The target is a peptidase C1A papain C-terminal domain-containing protein from rosids.

Target sequence: SNTQSSDYLAATISGYETIPSNDEEALLKAVSQQPVSTVIDGSGYVFKYYSGGVFDGECGTEMSHAVAIVGYGINEEGTKYWLVKNSWGESWGENGYMRIKRDVDAPEGMCGLARLAFYPLA

Starting nanobody, numbered sequentially along the chain: QVQLQESGGGLVQAGGSLRLSCVASGRSISGDLMVWFRQAPGKERKFVAAILLTLPIYAESVKGRFTISRDNAKNTVHLQMNSLKPEDTAVYYCHSLDVLLNEGYWGKGTQVTVSS

This is the structural model for those sequences.
Amino acid sequence: SNTQSSDYLAATISGYETIPSNDEEALLKAVSQQPVSTVIDGSGYVFKYYSGGVFDGECGTEMSHAVAIVGYGINEEGTKYWLVKNSWGESWGENGYMRIKRDVDAPEGMCGLARLAFYPLA
Amino acid sequence: QVQLQESGGGLVQAGGSLRLSCVASGRSISGDLMVWFRQAPGKERKFVAAILLTLPIYAESVKGRFTISRDNAKNTVHLQMNSLKPEDTAVYYCHSLDVLLNEGYWGKGTQVTVSS
Repeated sequence: SNTQSSDYLAATISGYETIPSNDEEALLKAVSQQPVSTVIDGSGYVFKYYSGGVFDGECGTEMSHAVAIVGYGINEEGTKYWLVKNSWGESWGENGYMRIKRDVDAPEGMCGLARLAFYPLA
Repeated sequence: QVQLQESGGGLVQAGGSLRLSCVASGRSISGDLMVWFRQAPGKERKFVAAILLTLPIYAESVKGRFTISRDNAKNTVHLQMNSLKPEDTAVYYCHSLDVLLNEGYWGKGTQVTVSS
């Protein structure tokens, strides 16, 4: 039987395809084709206490927490966003998801989410 | 569990070089996101350089001076620091992130002091 889920998962992937850094247009194209992983600062109060809405505030600078960008959209007010799935359960955020403002002036994107984005190769 | 041990810090004059090493034990880090951070006294810890597979990313303040590399056969990540400046003085930490399991581990840090 499987008694440690981390050992089970750790055996599966040998490579990643990376997205051109600091390029939200390239990121959008990749996300339209598959979920894309990125790395953000998961240690800050911003992510810990996020409860809803399109986030456009300050993030920390650590690259210590992986999340999945699973989609994108535009809200009722015309704000573009990335739809991000976190691993902190369905009681966090918007049923386990976070919307983060998209197409911002900074090339690295809101929370630096376009700095280092990647997806696994089959 | 991953255990990380940094080495290679010390005192160096401005303009000099140091090479930091971060040796991992417990499991292979070849698939991890490996990151160097630094923390100056009284300041928040800041990103310096990261590597995933063969892709390095650098903070703007160190680009062109620092080079991150990995040696998967020795389960080790290096930070080559050239043209050091007094503002590079900090404790440098190695961090390993298993991006599939979202599990991160910190080393204990190594002091780098750059004298003018």

All structures and changes in binding described here come from a computational model, not from measurement.

The first round makes the mutation V99->W in the nanobody's CDR3, where valine rests against the target's F118. With V99->W in place, predicted binding falls, and the starting design stays. The model cannot place the variant reliably, so its contacts are unknown, but the indole ring may be too bulky here.

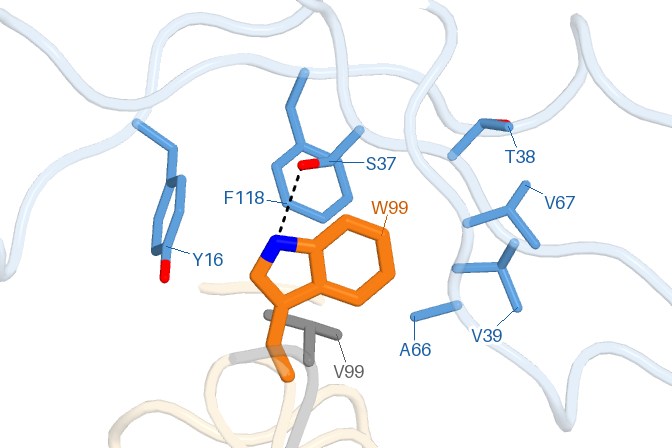
V99->W near the target's Y16, V39 and F118, with the old side chain gray, the new one orange and target residues blue. Only one of the repeated predictions is pictured each time, with dashes for its possible hydrogen bonds; a bond that most other predictions lack is treated as absent in the text.

Round 2 tries L55->K in CDR2, where leucine touches the target's T18. Versus the starting design, the variant is predicted to be the stronger binder, and it becomes the best design so far. Lysine keeps the T18 contact, while the binder's I57 gains one with the target's M63. These modest changes do little to explain the gain.

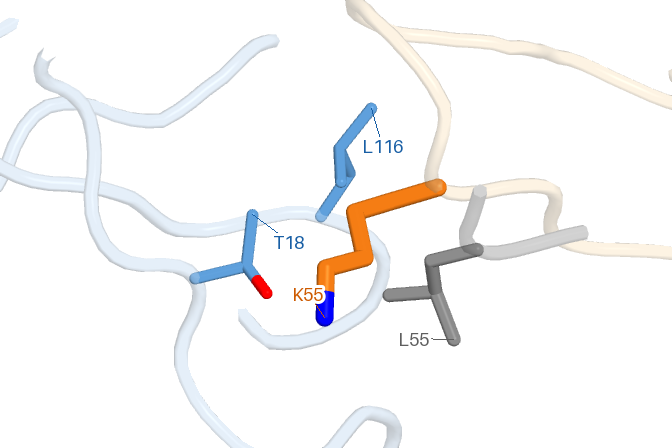
L55->K beside the target's T18 and L116.

Round 3 introduces G31->L in CDR1, at a glycine with no lasting hold on the target. The computed result is better, and the mutation is carried forward. Leucine lies against the target's I13 and Y16, probably covering nonpolar surface that glycine left bare. The binder's K55 also gains a hydrogen bond to the target's I19 backbone and a contact with L116, although F37 and I57 of the binder lose contacts.

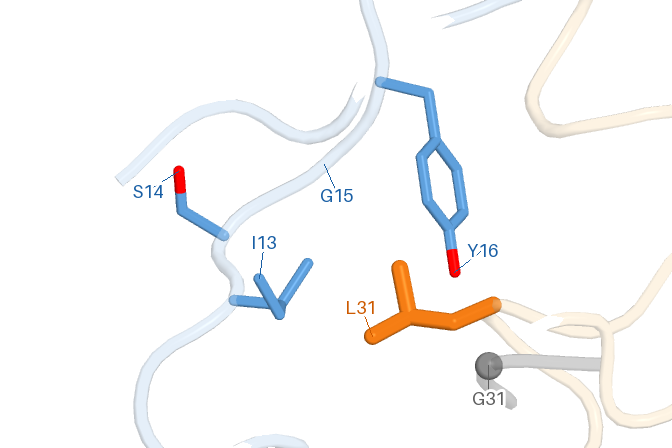
G31->L with target residues I13 through Y16.

Round 4 tests N102->T in CDR3. The asparagine sits against the target's H65 and A66, and forms hydrogen bonds with H65, S87 and the A66 backbone. With threonine in place, modelled binding weakens, so N102 stays. Threonine still touches A66 and bonds to S87, but loses the bonds to H65 and the A66 backbone. Its short hydroxyl side chain probably cannot span the partners that an amide reaches.

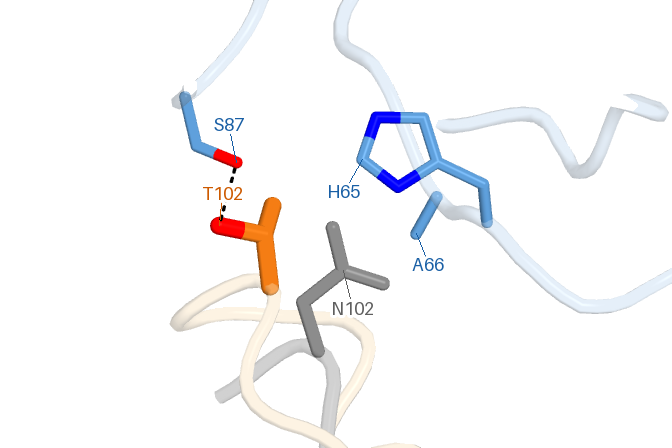
N102->T among the target's H65, A66 and S87.

Round 5 makes L97->Y, at a CDR3 leucine that lies against the target's S64 and H65. Versus the best design so far, this variant is predicted to be a far weaker binder, and it is dropped. No dependable complex emerges. A rigid aromatic ring may fit poorly where the smaller leucine sits.

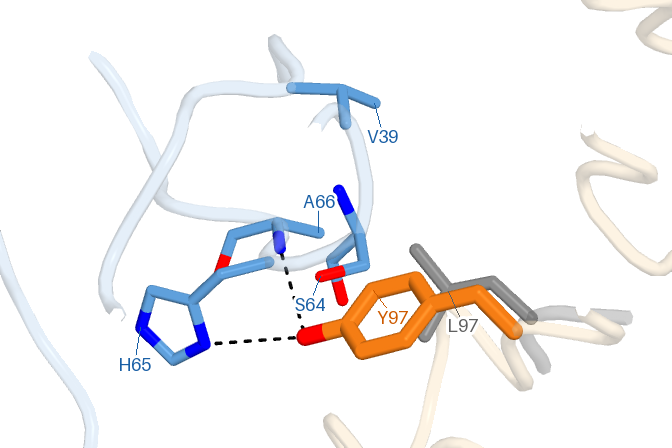
L97->Y near the target's V39, S64, H65 and A66.

Round 6 combines L52->S + K55->R in CDR2. L52 touches the target's Y16 and F118, while K55 touches T18 and L116 and forms hydrogen bonds with S21 and the I19 backbone. The pair is computed to be far worse and is discarded. The model finds no convincing binding arrangement. Removing a hydrophobic side chain from two aromatic partners is a plausible cause, but arginine's share cannot be separated out.

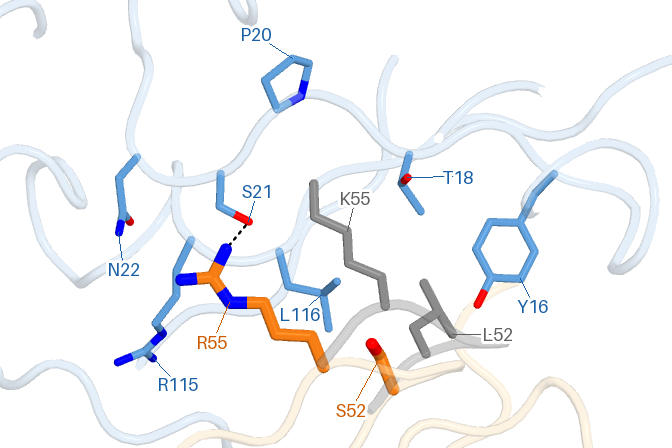
L52->S + K55->R with the target's Y16, T18, S21 and L116.

Round 7 changes the binder's L52 alone, with L52->Y at its contact with the target's Y16 and F118. With tyrosine in place, predicted binding falls sharply, and leucine is kept. The ring touches L116 and F118 but not Y16, and the binder's V99 loses Y16 too. This suggests that the site depends on shape, and that a larger side chain disturbs the fit around that target tyrosine.

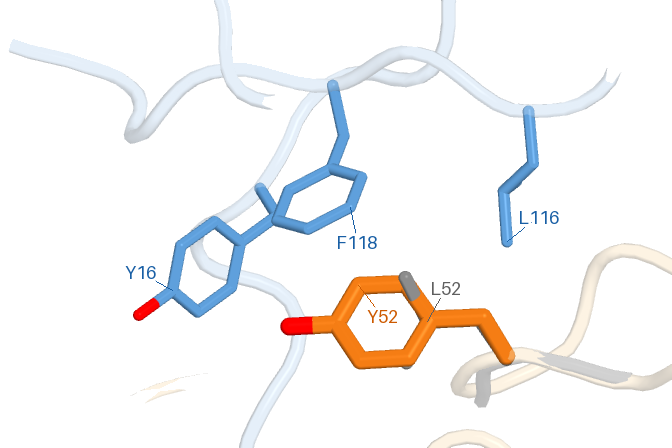
L52->Y by the target's Y16, L116 and F118, with the old binder laid onto the new pose.

Round 8 pairs I57->T + L101->I. I57 in CDR2 contacts the target's L116, and L101 in CDR3 only grazes its S6. Versus the best design so far, the variant is expected to be the weaker binder, and neither mutation is kept. T57 touches R115 instead of L116, and I101 makes no persistent contact. Lost hydrophobic contact with L116 could be responsible, though either mutation may contribute.

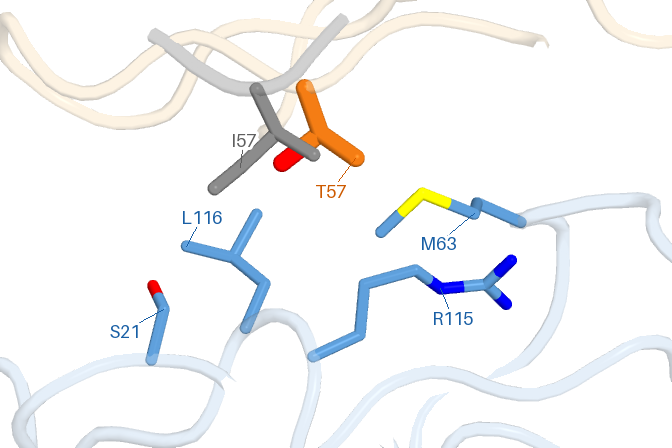
I57->T near the target's R115 and L116.

Round 9 tries L100->I, at a CDR3 leucine that only brushes the target's Y16. The computed result is about equivalent, so leucine stays. Isoleucine settles against the target's I13, and the binder's L31 backbone gains a hydrogen bond to Y16. The position appears to accept either isomer, and the added contacts bring no evident benefit.

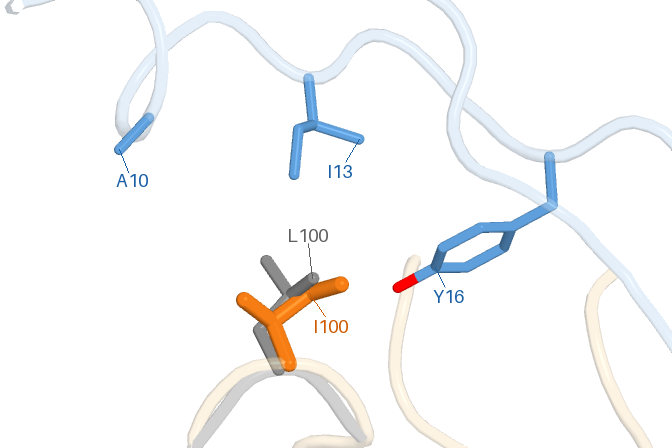
L100->I with the target's A10, I13 and Y16.

Round 10 joins L52->I + N102->D. The binder's L52 meets the target's Y16 and F118, and its N102 bonds to H65, S87 and the A66 backbone. With both mutations in place, predicted binding drops steeply, and the pair is set aside. Yet I52 keeps both aromatic partners and adds L116, while D102 keeps the hydrogen bonds, so the contacts do not explain the loss. Altered branching at 52 or the cost of burying a charge at 102 might.

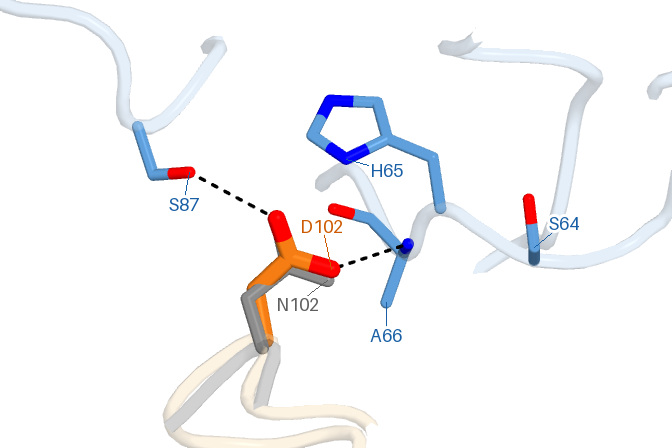
N102->D among the target's H65, A66 and S87.

Round 11 makes L53->M + D98->N. L53 in CDR2 lies along the target's G15 and Y16, while D98 in CDR3 has no regular target partner. Versus the best design so far, the variant is predicted to be the stronger binder, and both mutations are carried forward. M53 touches the same residues, and N98 still has no partner. Elsewhere, the binder's L33 gains the target's M63 and its L100 gains I13, while N102 loses its bond to S87. Flexible methionine may fit the strand better, or removing a negative charge may suit this acidic target, but neither mutation can be credited alone.

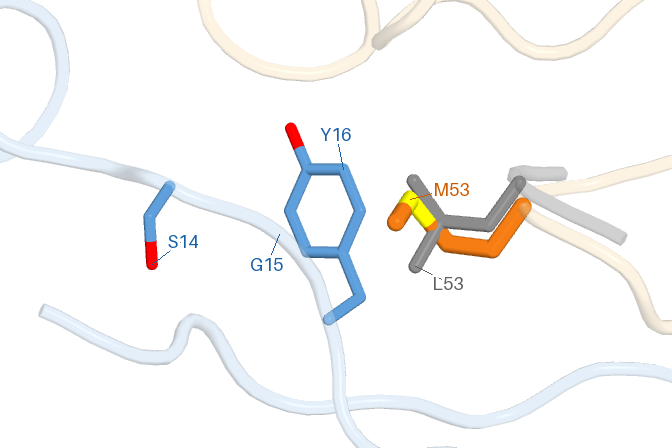
L53->M along the target's S14, G15 and Y16.

Round 12 tests K55->I, replacing the binder lysine that touches the target's T18 and L116 and bonds to S21 and the I19 backbone. The modelled outcome is about the same, and lysine remains. Isoleucine retains only the T18 contact, while the binder's N102 regains its bond to the target's S87. The lysine's hydrogen bonds therefore seem dispensable, perhaps because water offers it similar ones.

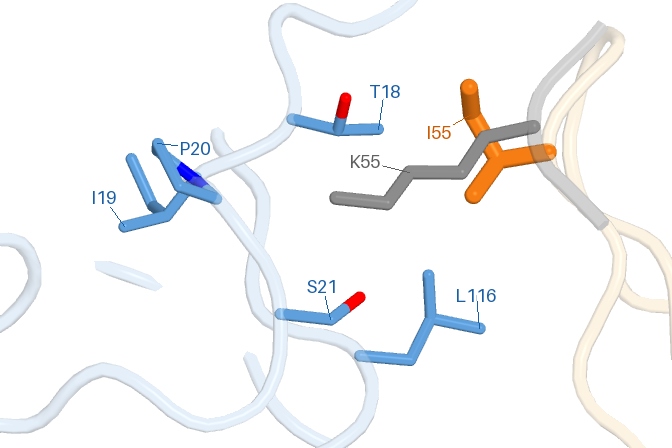
K55->I beside the target's T18, I19, S21 and L116.

Round 13 combines M53->Y + N102->Y. The binder's M53 covers the target's G15 and Y16, and its N102 bonds to H65 and the A66 backbone. With both tyrosines in place, computed binding falls greatly, and they are rejected. Y53 keeps its neighbors and adds a hydrogen bond to the S14 backbone. Y102 touches A66, V67 and S87 but forms no hydrogen bonds, and the binder's K55 loses its own. The missing bonds at 102 are a likely factor, though this pair cannot establish that.

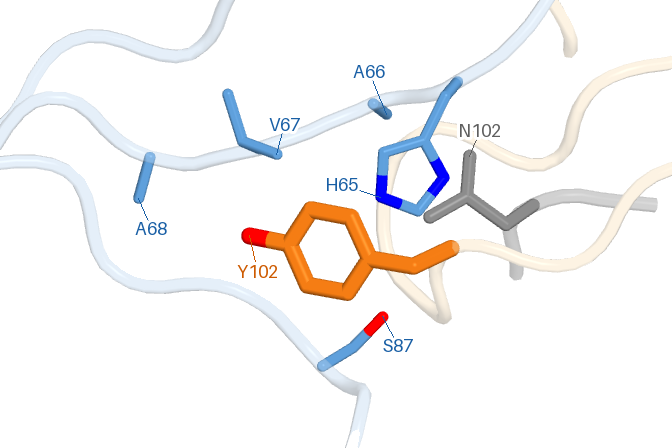
N102->Y with the target's H65, A66, V67 and S87.

Round 14 makes N102->M alone, at the binder asparagine linked to the target's H65 and A66 backbone. Versus the best design so far, the variant is predicted to be the weaker binder, so asparagine stays. Methionine lies against A66, V67 and S87 without hydrogen bonding. As with threonine, the H65 and backbone bonds disappear, which suggests that nonpolar contact does not make up for them.

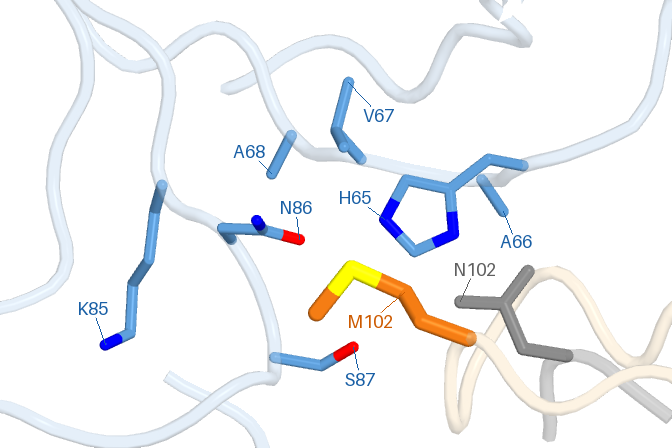
N102->M near the target's H65, A66, V67 and S87.

Round 15 pairs V99->I + L100->V in CDR3. V99 now touches the target's Y16 and F118, and L100 its A10 and I13. The computed result is roughly equivalent, and the pair is not adopted. I99 keeps both aromatic partners, V100 keeps only A10, and the binder's framework R45 forms a salt bridge with the target's E62. Small aliphatic exchanges seem tolerated here, although opposing effects could be cancelling.

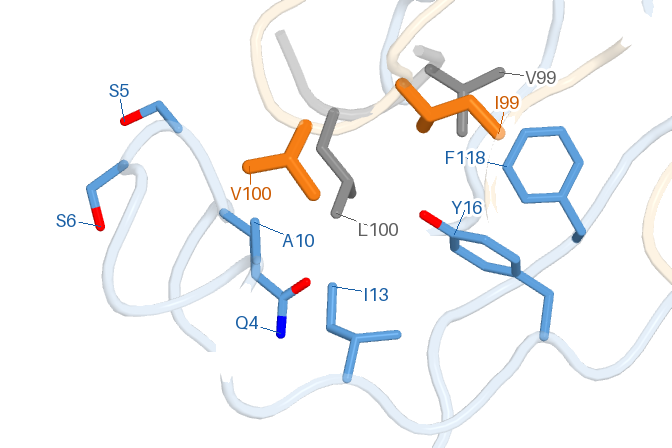
V99->I + L100->V with the target's A10, I13, Y16 and F118.

Round 16 tries K55->H, again at the binder lysine that contacts the target's T18, I19, S21 and L116. With histidine in place, predicted binding stays level, and lysine is retained. Histidine touches T18 and bonds to S21, but gives up L116 and the I19 backbone. Together with the isoleucine result, this suggests that the position does not require a full positive charge.

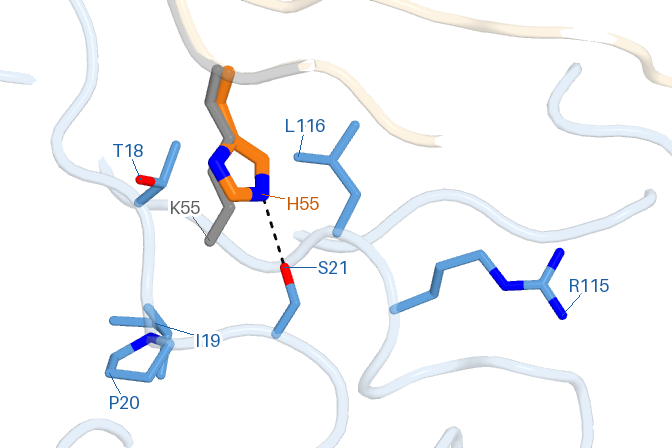
K55->H beside the target's T18, I19, S21 and L116.

Round 17 introduces L100->K, where the binder's leucine rests on the target's A10 and I13. Versus the best design so far, the variant is expected to bind about equally well, and it is not taken forward. Lysine touches I13 and forms a hydrogen bond with the target's L9 backbone, while the binder's K55 loses its bond to I19. Tolerance of a charge suggests that position 100 is partly exposed to water.

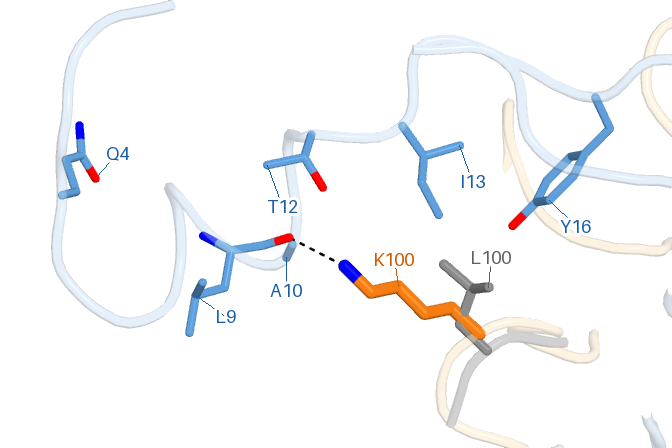
L100->K near the target's L9, A10 and I13.

Round 18 joins L31->I + I57->D. The binder's L31 touches the target's Y16, and its I57 touches L116. The pair is computed to be worse and is left behind. I31 contacts I13 and Y16, with a backbone hydrogen bond to Y16, while D57 trades L116 for a salt bridge with R115. As in round 8, a polar residue at 57 accompanies loss of the L116 contact, but in both cases a second mutation clouds the cause.

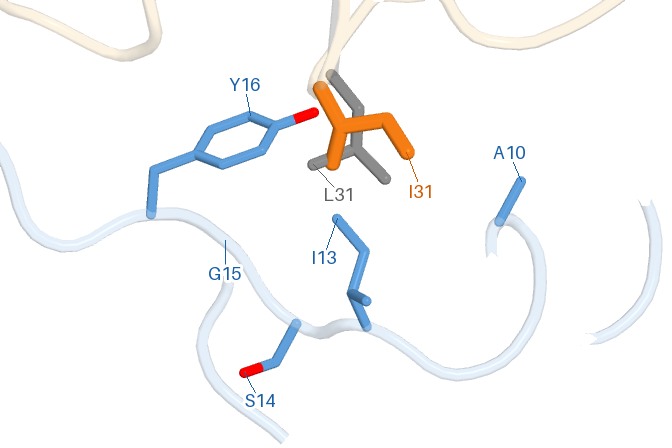
L31->I with the target's I13, G15 and Y16.

Round 19 tests L97->F, at the CDR3 leucine that now touches the target's S64. With phenylalanine in place, predicted binding falls, and leucine stays. The ring reaches V39, S64, H65 and A66, so a shortage of contacts is not the explanation. Since tyrosine also fared poorly, an aromatic ring may crowd this site or strain the loop.

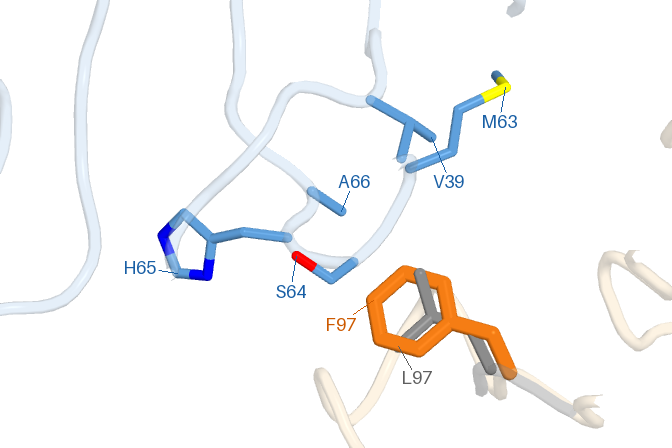
L97->F among the target's V39, S64, H65 and A66.

The best design overall comes from round 11 and carries G31->L + L53->M + L55->K + D98->N. It is predicted to bind far better than the starting nanobody, with a confidently modelled interface.

Final sequence: QVQLQESGGGLVQAGGSLRLSCVASGRSISLDLMVWFRQAPGKERKFVAAILMTKPIYAESVKGRFTISRDNAKNTVHLQMNSLKPEDTAVYYCHSLNVLLNEGYWGKGTQVTVSS

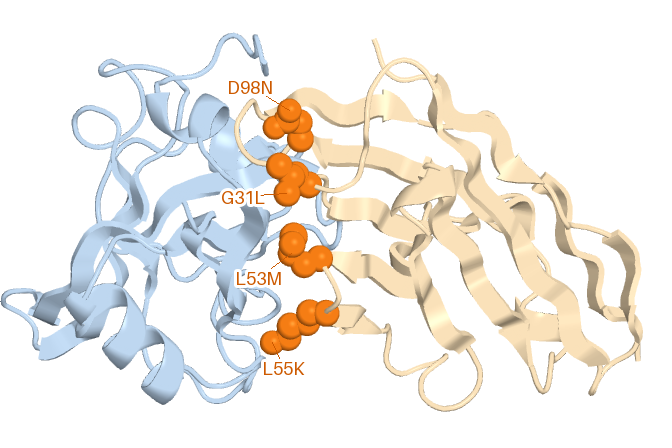
The final complex, with the target pale blue, the binder pale orange and side chains that differ from the start as orange spheres.

The predictions favor a binder that covers the target's Y16, L116 and F118 with medium-sized, non-aromatic hydrophobic side chains. That means leucine at binder position 31 in place of glycine, leucine at 52, valine or possibly isoleucine at 99, and probably isoleucine at 57. Methionine at 53, along the target's G15 and Y16, is favored together with asparagine at 98. The binder's L33, F37 and F47 meet the target's V39, E62 and M63, but were never varied.

Around the target's S64, H65 and A66, the predictions favor leucine at binder position 97 and asparagine at 102, whose neutral amide bonds to H65 and the A66 backbone. Other positions are more permissive: 55 accepts lysine, isoleucine or histidine, and 100 accepts leucine, isoleucine or lysine.

The changes to avoid are aromatic rings at 52, 97 and 99, replacement of N102 and, more tentatively, polar residues at 57. Extra contacts or a new salt bridge do not by themselves raise predicted affinity, which seems to depend more on side chains of the right size and shape.